The target is a STAS/SEC14 domain-containing protein from Cyanophyceae: MAQSINLDIPDSIVQQAQQLASQSQQRIEDVLVERLTHSFTEHPVETLPDSQILALCNMQLDEQQQETLNTLTEKQREDDLTPADSQELQFLMGLYRRGLLRKAKALKIAVERGLLPPLSAA

The starting design is a 91-residue minibinder: SREELKRRLRELIAERRSGRGDAAEIDREIERVLFQLGMPGFGSRPFTSAEEQARFMRRNGLDEPIKALAAELTSPEDDDSEVEAFIARLN

This is the structural model for those sequences.
Amino acid sequence: MAQSINLDIPDSIVQQAQQLASQSQQRIEDVLVERLTHSFTEHPVETLPDSQILALCNMQLDEQQQETLNTLTEKQREDDLTPADSQELQFLMGLYRRGLLRKAKALKIAVERGLLPPLSAA
Amino acid sequence: SREELKRRLRELIAERRSGRGDAAEIDREIERVLFQLGMPGFGSRPFTSAEEQARFMRRNGLDEPIKALAAELTSPEDDDSEVEAFIARLN
């Protein structure tokens, strides 16, 4: 479950975020959350504290994001993407690609640190 | 089913590590199974051929990440427990 906070954001940042939101047909809040999420996921996985390693192990697109991604890839296979659809597909696929690699690394590190037991113990 | 895909993935990894057989064909099979396990929405709708799946993966930039995952899982540096931890936690 996401938490809510209140922020005072400089006008120039708001203006840039609004332009991006309009171009991608997103709310300004979604653009800001995406940028913050991307910034925190740029760190080498090997350096993250245990709690963040475990969070990455469980990371996945939520149901709405997954449903939207499925719809857009069906449109792509039928060559029926608008430019706006293509931008949204690129965004969601980018989240998926980056998440997939970081999740795989996080799982290996979690086993190395003893945070998750090996499942095959025989 | 997902359990069958996971069993198939284990078999392919073991075969790849054995050094027998056609390594390139085994790697392609590993990549195909990883794609189906990692993207259930895409894997529930069949492609008409392996070539169609490969083209879809390249178009969406998935070929390189999935190839990298396959290499991690078949590395001689990994032990079976790391491979099992990964397989158990695929979505």
């Amino acid at each position: 479950m996401a938490q809510s906070i209140n922020l005072d954001i400089p006008d120039s940042i708001v203006q840039q975020a609004q332009q991006l939101a309009s171009q991608s047909q997103q709310r300004i809040e979604d653009v800001l959350v995406e940028r913050l999420t991307h910034s925190f996921t740029e760190h080498p996985v090997e350096t993250l504290p245990d709690s963040q390693i475990l969070a990455l192990c469980n990371m996945q697109l939520d149901e709405q994001q997954q449903e939207t991604l499925n719809t857009l890839t069906e449109k792509q296979r039928e060559d029926d993407l608008t430019p706006a659809d293509s931008q949204e597909l690129q965004f969601l696929m980018g989240l998926y690609r980056r998440g997939l690699l970081r999740k795989a690394k996080a799982l290996k590190i979690a086993v190395e640190r003893g945070l998750l037991p090996p499942l095959s113990a025989a | 089913s997902r359990e069958e895909l996971k069993r198939r993935l284990r078999e392919l990894i073991a075969e790849r590590r054995s050094g027998r057989g056609d390594a390139a064909e085994i790697d392609r099979e590993i990549e195909r199974v990883l794609f189906q396990l990692g993207m259930p929405g895409f894997g529930s709708r069949p492609f008409t051929s392996a070539e169609e799946q490969a083209r879809f993966m390249r178009r969406n930039g998935l070929d390189e990440p999935i190839k990298a995952l396959a290499a991690e899982l078949t590395s001689p540096e990994d032990d079976d427990s790391e491979v099992e931890a990964f397989i158990a936690r695929l979505n």

The target's site is mostly helical. One stretch offers Leu69 beside polar and charged residues, including Asn70, Thr73, Glu74, Gln76 and Arg77. Another, from Met93 to Val111, mixes hydrophobic and basic side chains. All structures and binding outcomes here are computed, not measured.

## Step 1: Leu69Gly and Ser81Glu

What do Leu69Gly in binder helix 4 and Ser81Glu in helix 5 do? They are predicted to destabilize the complex severely. Binder Leu69 grazes target Leu100, Leu101 and Ala104, and Ser81 meets target Pro118, but the variant cannot be placed reliably. Glycine may weaken the helix, though neither edit is isolated. The start remains the working design.

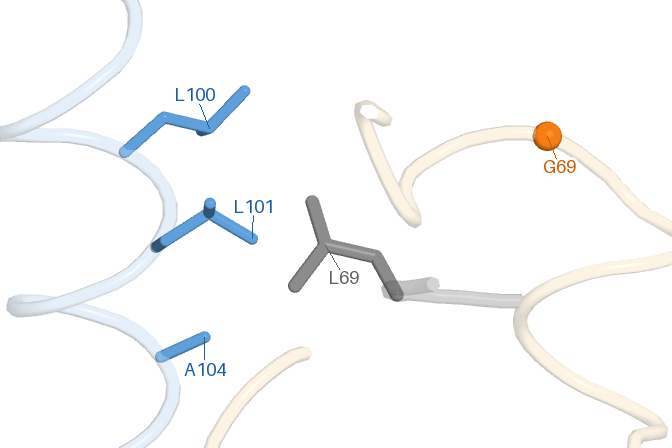
Leu69Gly, overlaid on the earlier pose, with the old side chain gray, the new residue orange and target Leu100, Leu101 and Ala104 blue. In every panel, a dashed line is a polar contact in that particular model; only those that persist from model to model count as bonds in the text.

## Step 2: Arg45Tyr and Asn60His

How does the loop edit Arg45Tyr fare with Asn60His in helix 3? The predicted loss is large. Arg45 forms a salt bridge with target Glu74, and Asn60 hydrogen-bonds to target Gln76. Rings may suit these polar partners poorly, but the variant has no dependable pose to check.

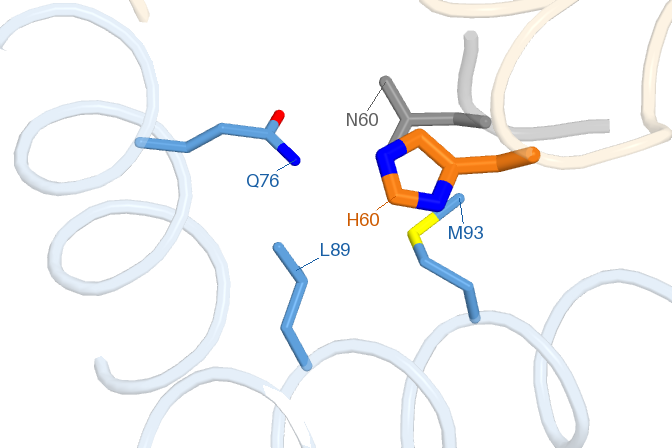
Asn60His with target Gln76, Leu89 and Met93.

## Step 3: Glu82Tyr

What follows from Glu82Tyr in helix 5? It is predicted to boost binding and enters the working design. Glutamate rests on target Val111, near the like charge of Glu112. Tyrosine lies against target Leu107 and Lys108 and hydrogen-bonds to Ala104's backbone. Better packing and less repulsion probably outweigh contacts lost by binder Ser81 and Asn91.

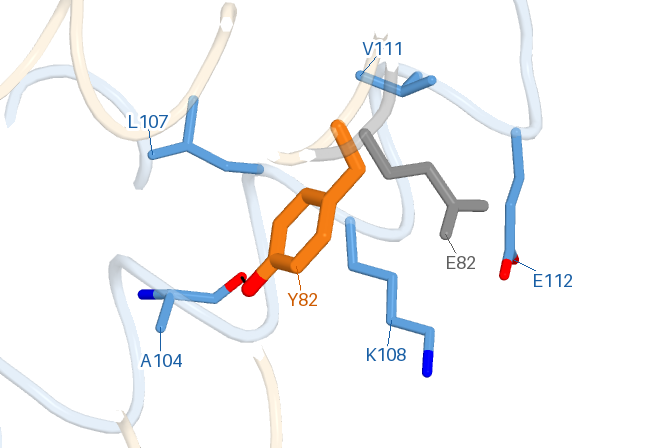
Glu82Tyr with target Ala104, Leu107, Lys108, Val111 and Glu112.

## Step 4: Arg59Val and Asn60Ser

How does helix 3 take Arg59Val and Asn60Ser? The variant is expected to be a much weaker binder. Serine preserves asparagine's contacts, but valine loses arginine's salt bridge to target Asp79 and hydrogen bond to Gln76's backbone. That suggests position 59 is responsible, without isolating it.

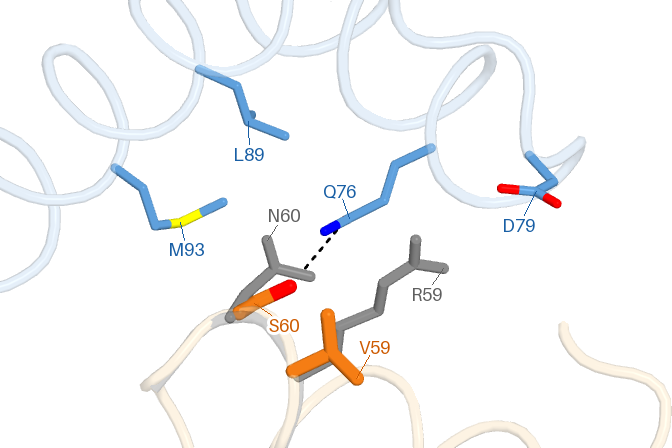
Arg59Val and Asn60Ser with target Gln76, Asp79 and Met93.

## Step 5: Pro40Gln

What does Pro40Gln do in the binder's loop? It brings a predicted gain and is kept. Proline only brushes target Gln66, and glutamine has no lasting partner. Binder Phe42 gains contacts with target Gln66 and Asn70, and binder Ser44 with Asn70, while binder Gly38, Met39 and Gly41 lose contacts. Removing proline may let the loop settle differently.

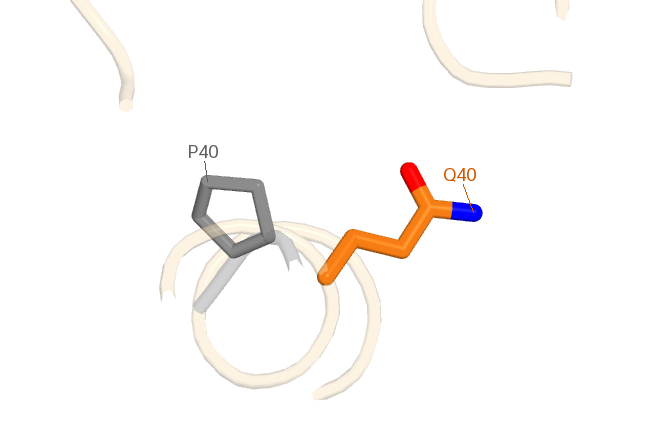
Pro40Gln, with no target residue near enough to draw.

## Step 6: Phe56Val

What about Phe56Val in helix 3? This edit is predicted to diminish binding. The ring spans target Thr73 and Arg77, whereas valine reaches only Arg77 and seems too small to cover the patch.

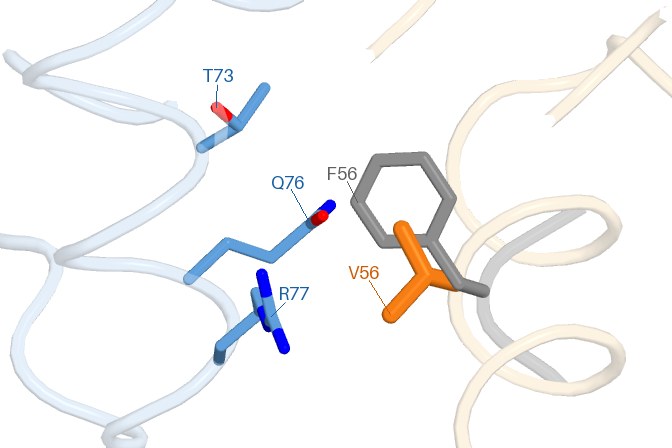
Phe56Val with target Thr73, Gln76 and Arg77.

## Step 7: Phe42Tyr and Glu52Asp

Where do Phe42Tyr in the loop and Glu52Asp in helix 3 lead? Predicted binding is about the same, and neither is kept. Tyrosine holds target Gln66 and Tyr96 but trades target Leu69 and Asn70 for Leu61. The shorter aspartate loses the salt bridge to target Arg77, which may be dispensable or offset by shifting loop contacts.

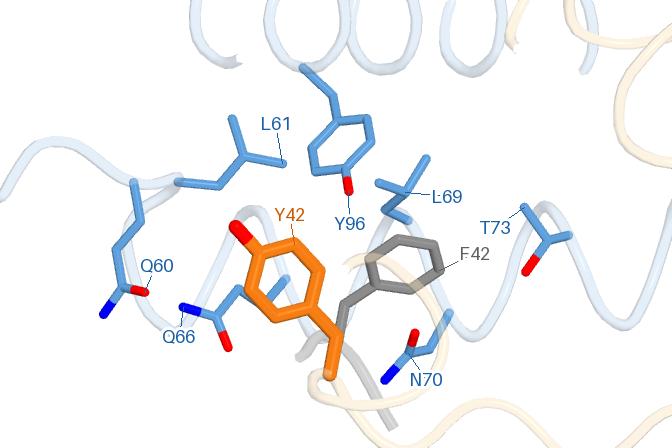
Phe42Tyr with target Leu61, Gln66, Leu69, Asn70 and Tyr96.

## Step 8: Phe42Ile and Gly43Ile

How does the loop respond to Phe42Ile and Gly43Ile? The pair is predicted to stabilize the complex and joins the working design. Ile42 retains the ring's packing against target Gln66, Leu69 and Tyr96, and takes over Gly43's backbone hydrogen bond to target Asn70. Ile43 adds a side chain against target Thr73. Broader nonpolar coverage may explain the result, but credit belongs to the pair.

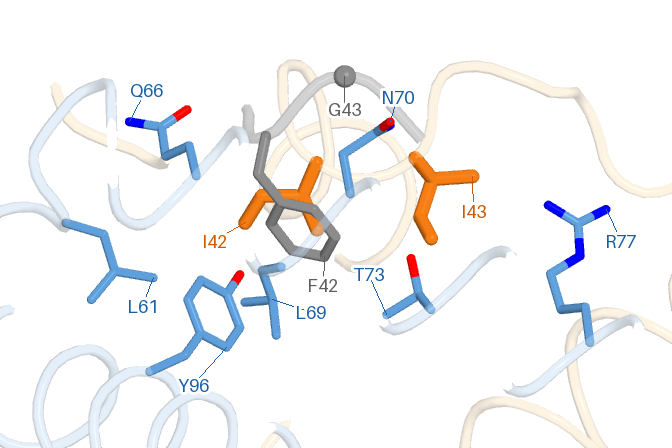
Phe42Ile and Gly43Ile with target Gln66, Leu69, Asn70, Thr73 and Tyr96.

## Step 9: Asp63Glu

What comes of Asp63Glu in helix 4? It is predicted to be harmless but is not adopted. Neither acid touches the target consistently, so the added length probably has little to act on.

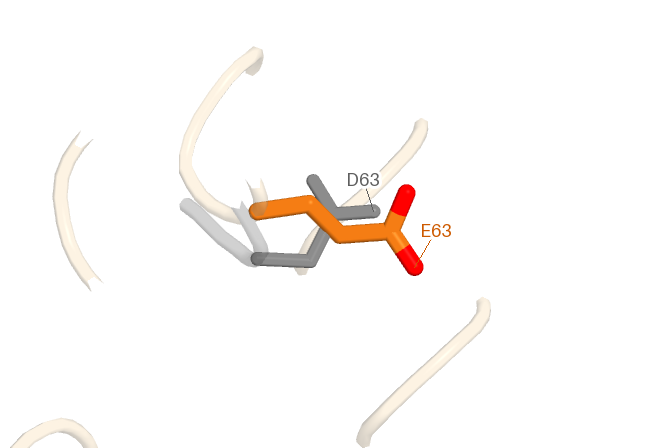
Asp63Glu, with no target residue in drawing range.

## Step 10: Ile43Tyr and Phe47Leu

What if the loop carries Ile43Tyr and Phe47Leu? A large predicted loss follows. Tyrosine only skims target Thr73, where isoleucine packs, and binder Ile42 loses target Gln66. Leu47 still meets target Arg77, as phenylalanine does. Tyrosine may fit poorly, although either edit could contribute.

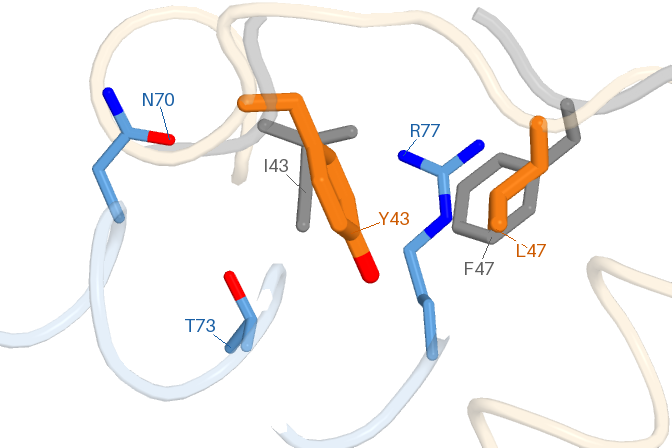
Ile43Tyr and Phe47Leu with target Asn70, Thr73 and Arg77.

## Step 11: Ala88Arg

How does Ala88Arg in helix 5 compare? Predicted binding hardly moves, so alanine stays. Both residues graze target Leu119, and arginine also brushes target Ser120, apparently too lightly to matter.

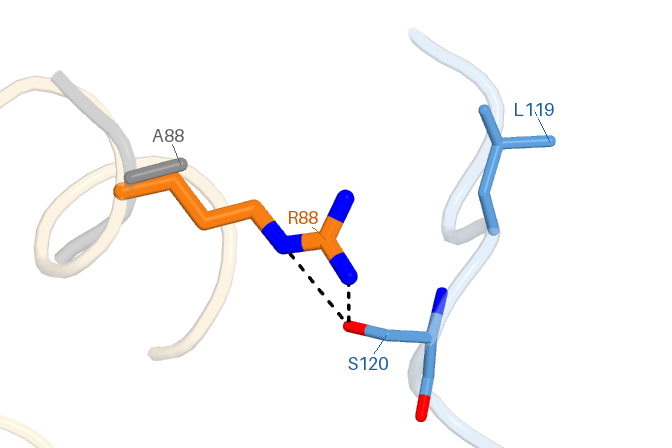
Ala88Arg with target Leu119 and Ser120.

## Step 12: Tyr82Arg

What happens with Tyr82Arg in the same helix? The variant is expected to be a weaker binder. Arginine gains a salt bridge to target Glu112 but gives up tyrosine's contacts with target Leu107 and Ala104's backbone. The charge pair seems worth less than the ring's packing and hydrogen bond.

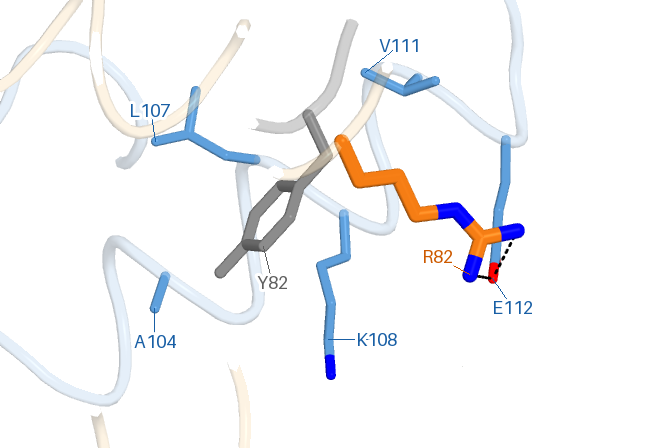
Tyr82Arg with target Ala104, Leu107, Lys108, Val111 and Glu112.

## Step 13: Leu62Ile and Ser81Gln

What results from Leu62Ile in helix 4 with Ser81Gln in helix 5? The pair is predicted to be neutral and is left out. Isoleucine keeps target Met93 but loses Tyr96 and Arg97. Where serine just grazes target Val111, glutamine packs against it and Leu119 and hydrogen-bonds to the target backbone at Leu116 and Pro117. The effects may cancel.

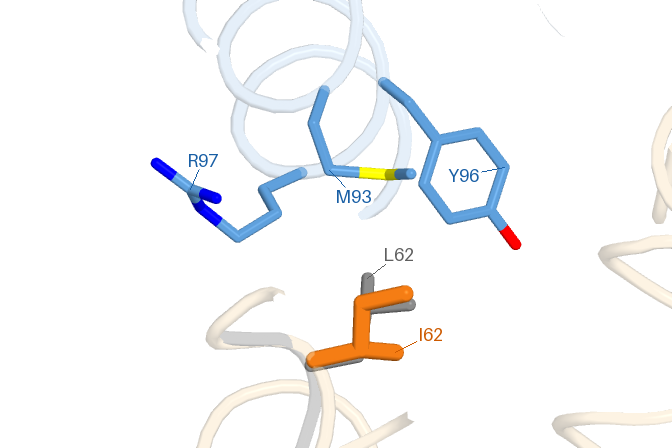
Leu62Ile with target Met93, Tyr96 and Arg97.

## Step 14: Ile42Ala

What does the loop edit Ile42Ala bring? It is predicted to be harmful. Alanine still touches target Leu69 but loses Gln66 and Tyr96, suggesting that this position needs more bulk than a methyl group.

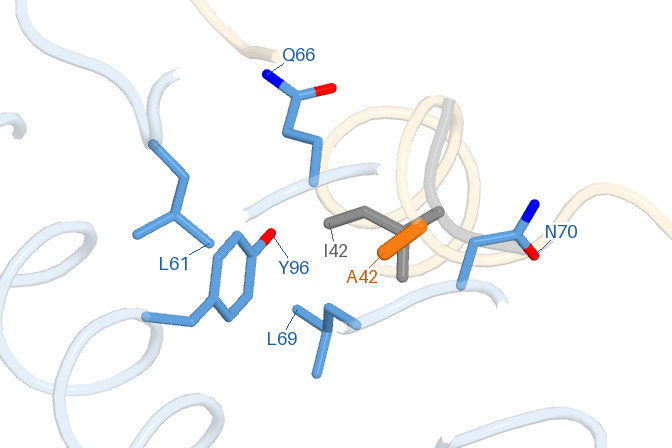
Ile42Ala with target Gln66, Leu69, Asn70 and Tyr96.

## Step 15: Arg45Met and Phe56Glu

How do Arg45Met in the loop and Phe56Glu in helix 3 fare? They are predicted to diminish binding sharply. Methionine stays against target Arg77 but loses arginine's salt bridges to target Glu74 and Glu78. Glutamate forfeits the ring's packing and scarcely reaches Arg77, despite their opposite charges. Both edits plausibly contribute.

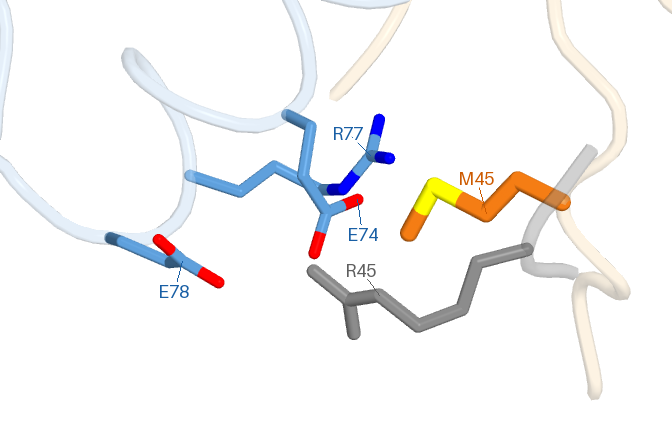
Arg45Met with target Glu74, Arg77 and Glu78.

## Step 16: Glu52Asp

What does Glu52Asp in helix 3 do alone? It is predicted to be harmless, and the working design keeps glutamate. The salt bridge to target Arg77 disappears again, so it probably contributes little.

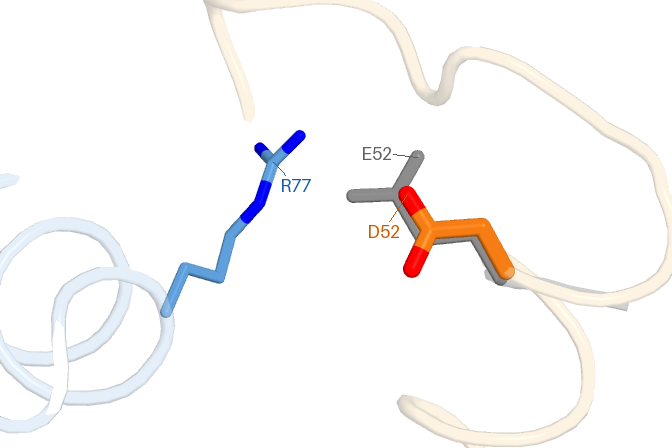
Glu52Asp with target Arg77.

## Step 17: Phe47Tyr

What is the effect of Phe47Tyr in the loop? It is predicted to destabilize the complex. Either ring rests on target Arg77, but with tyrosine, binder Ile43 loses target Thr73 and binder Phe56 loses Arg77. The hydroxyl may disturb neighboring packing.

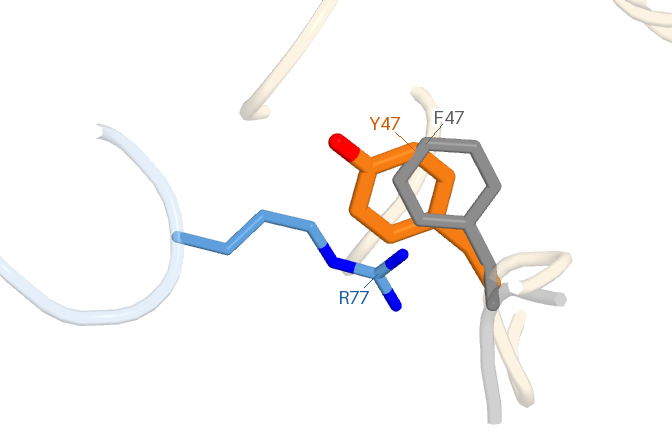
Phe47Tyr with target Arg77.

## The final design

The best design carries Pro40Gln, Phe42Ile, Gly43Ile and Glu82Tyr and is expected to be a much stronger binder than the start: SREELKRRLRELIAERRSGRGDAAEIDREIERVLFQLGMQGIISRPFTSAEEQARFMRRNGLDEPIKALAAELTSPEDDDSYVEAFIARLN

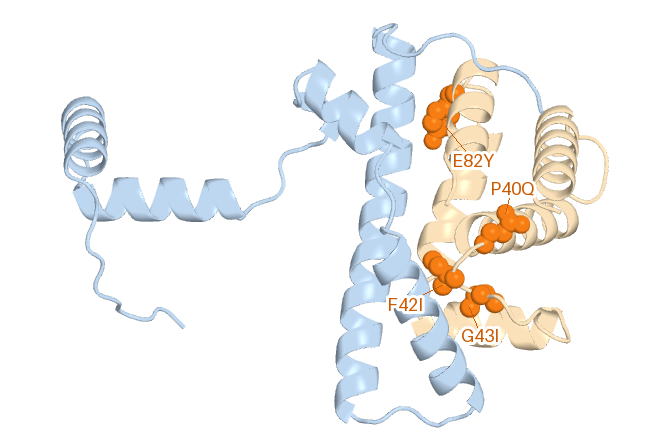
The final complex, with the target pale blue, the binder pale orange and side chains that differ from the start as orange spheres.

The predictions favor nonpolar coverage of the target from Gln66 to Arg77, supplied by isoleucines at binder positions 42 and 43 and phenylalanines at 47 and 56. At binder position 82 they favor tyrosine, against target Leu107 and Lys108, over either charged residue tried.

They also favor keeping binder Arg45 and Arg59 opposite the target's acidic Glu74, Glu78 and Asp79, along with a small polar residue at binder position 60 and leucine at 69, though this evidence comes only from paired edits. Binder positions 52, 63 and 88 appear tolerant.

For predicted binding, the edits to avoid are those that leave a small side chain at binder position 42 or 56, add a hydroxyl to the ring at 47, or put a charge at 82.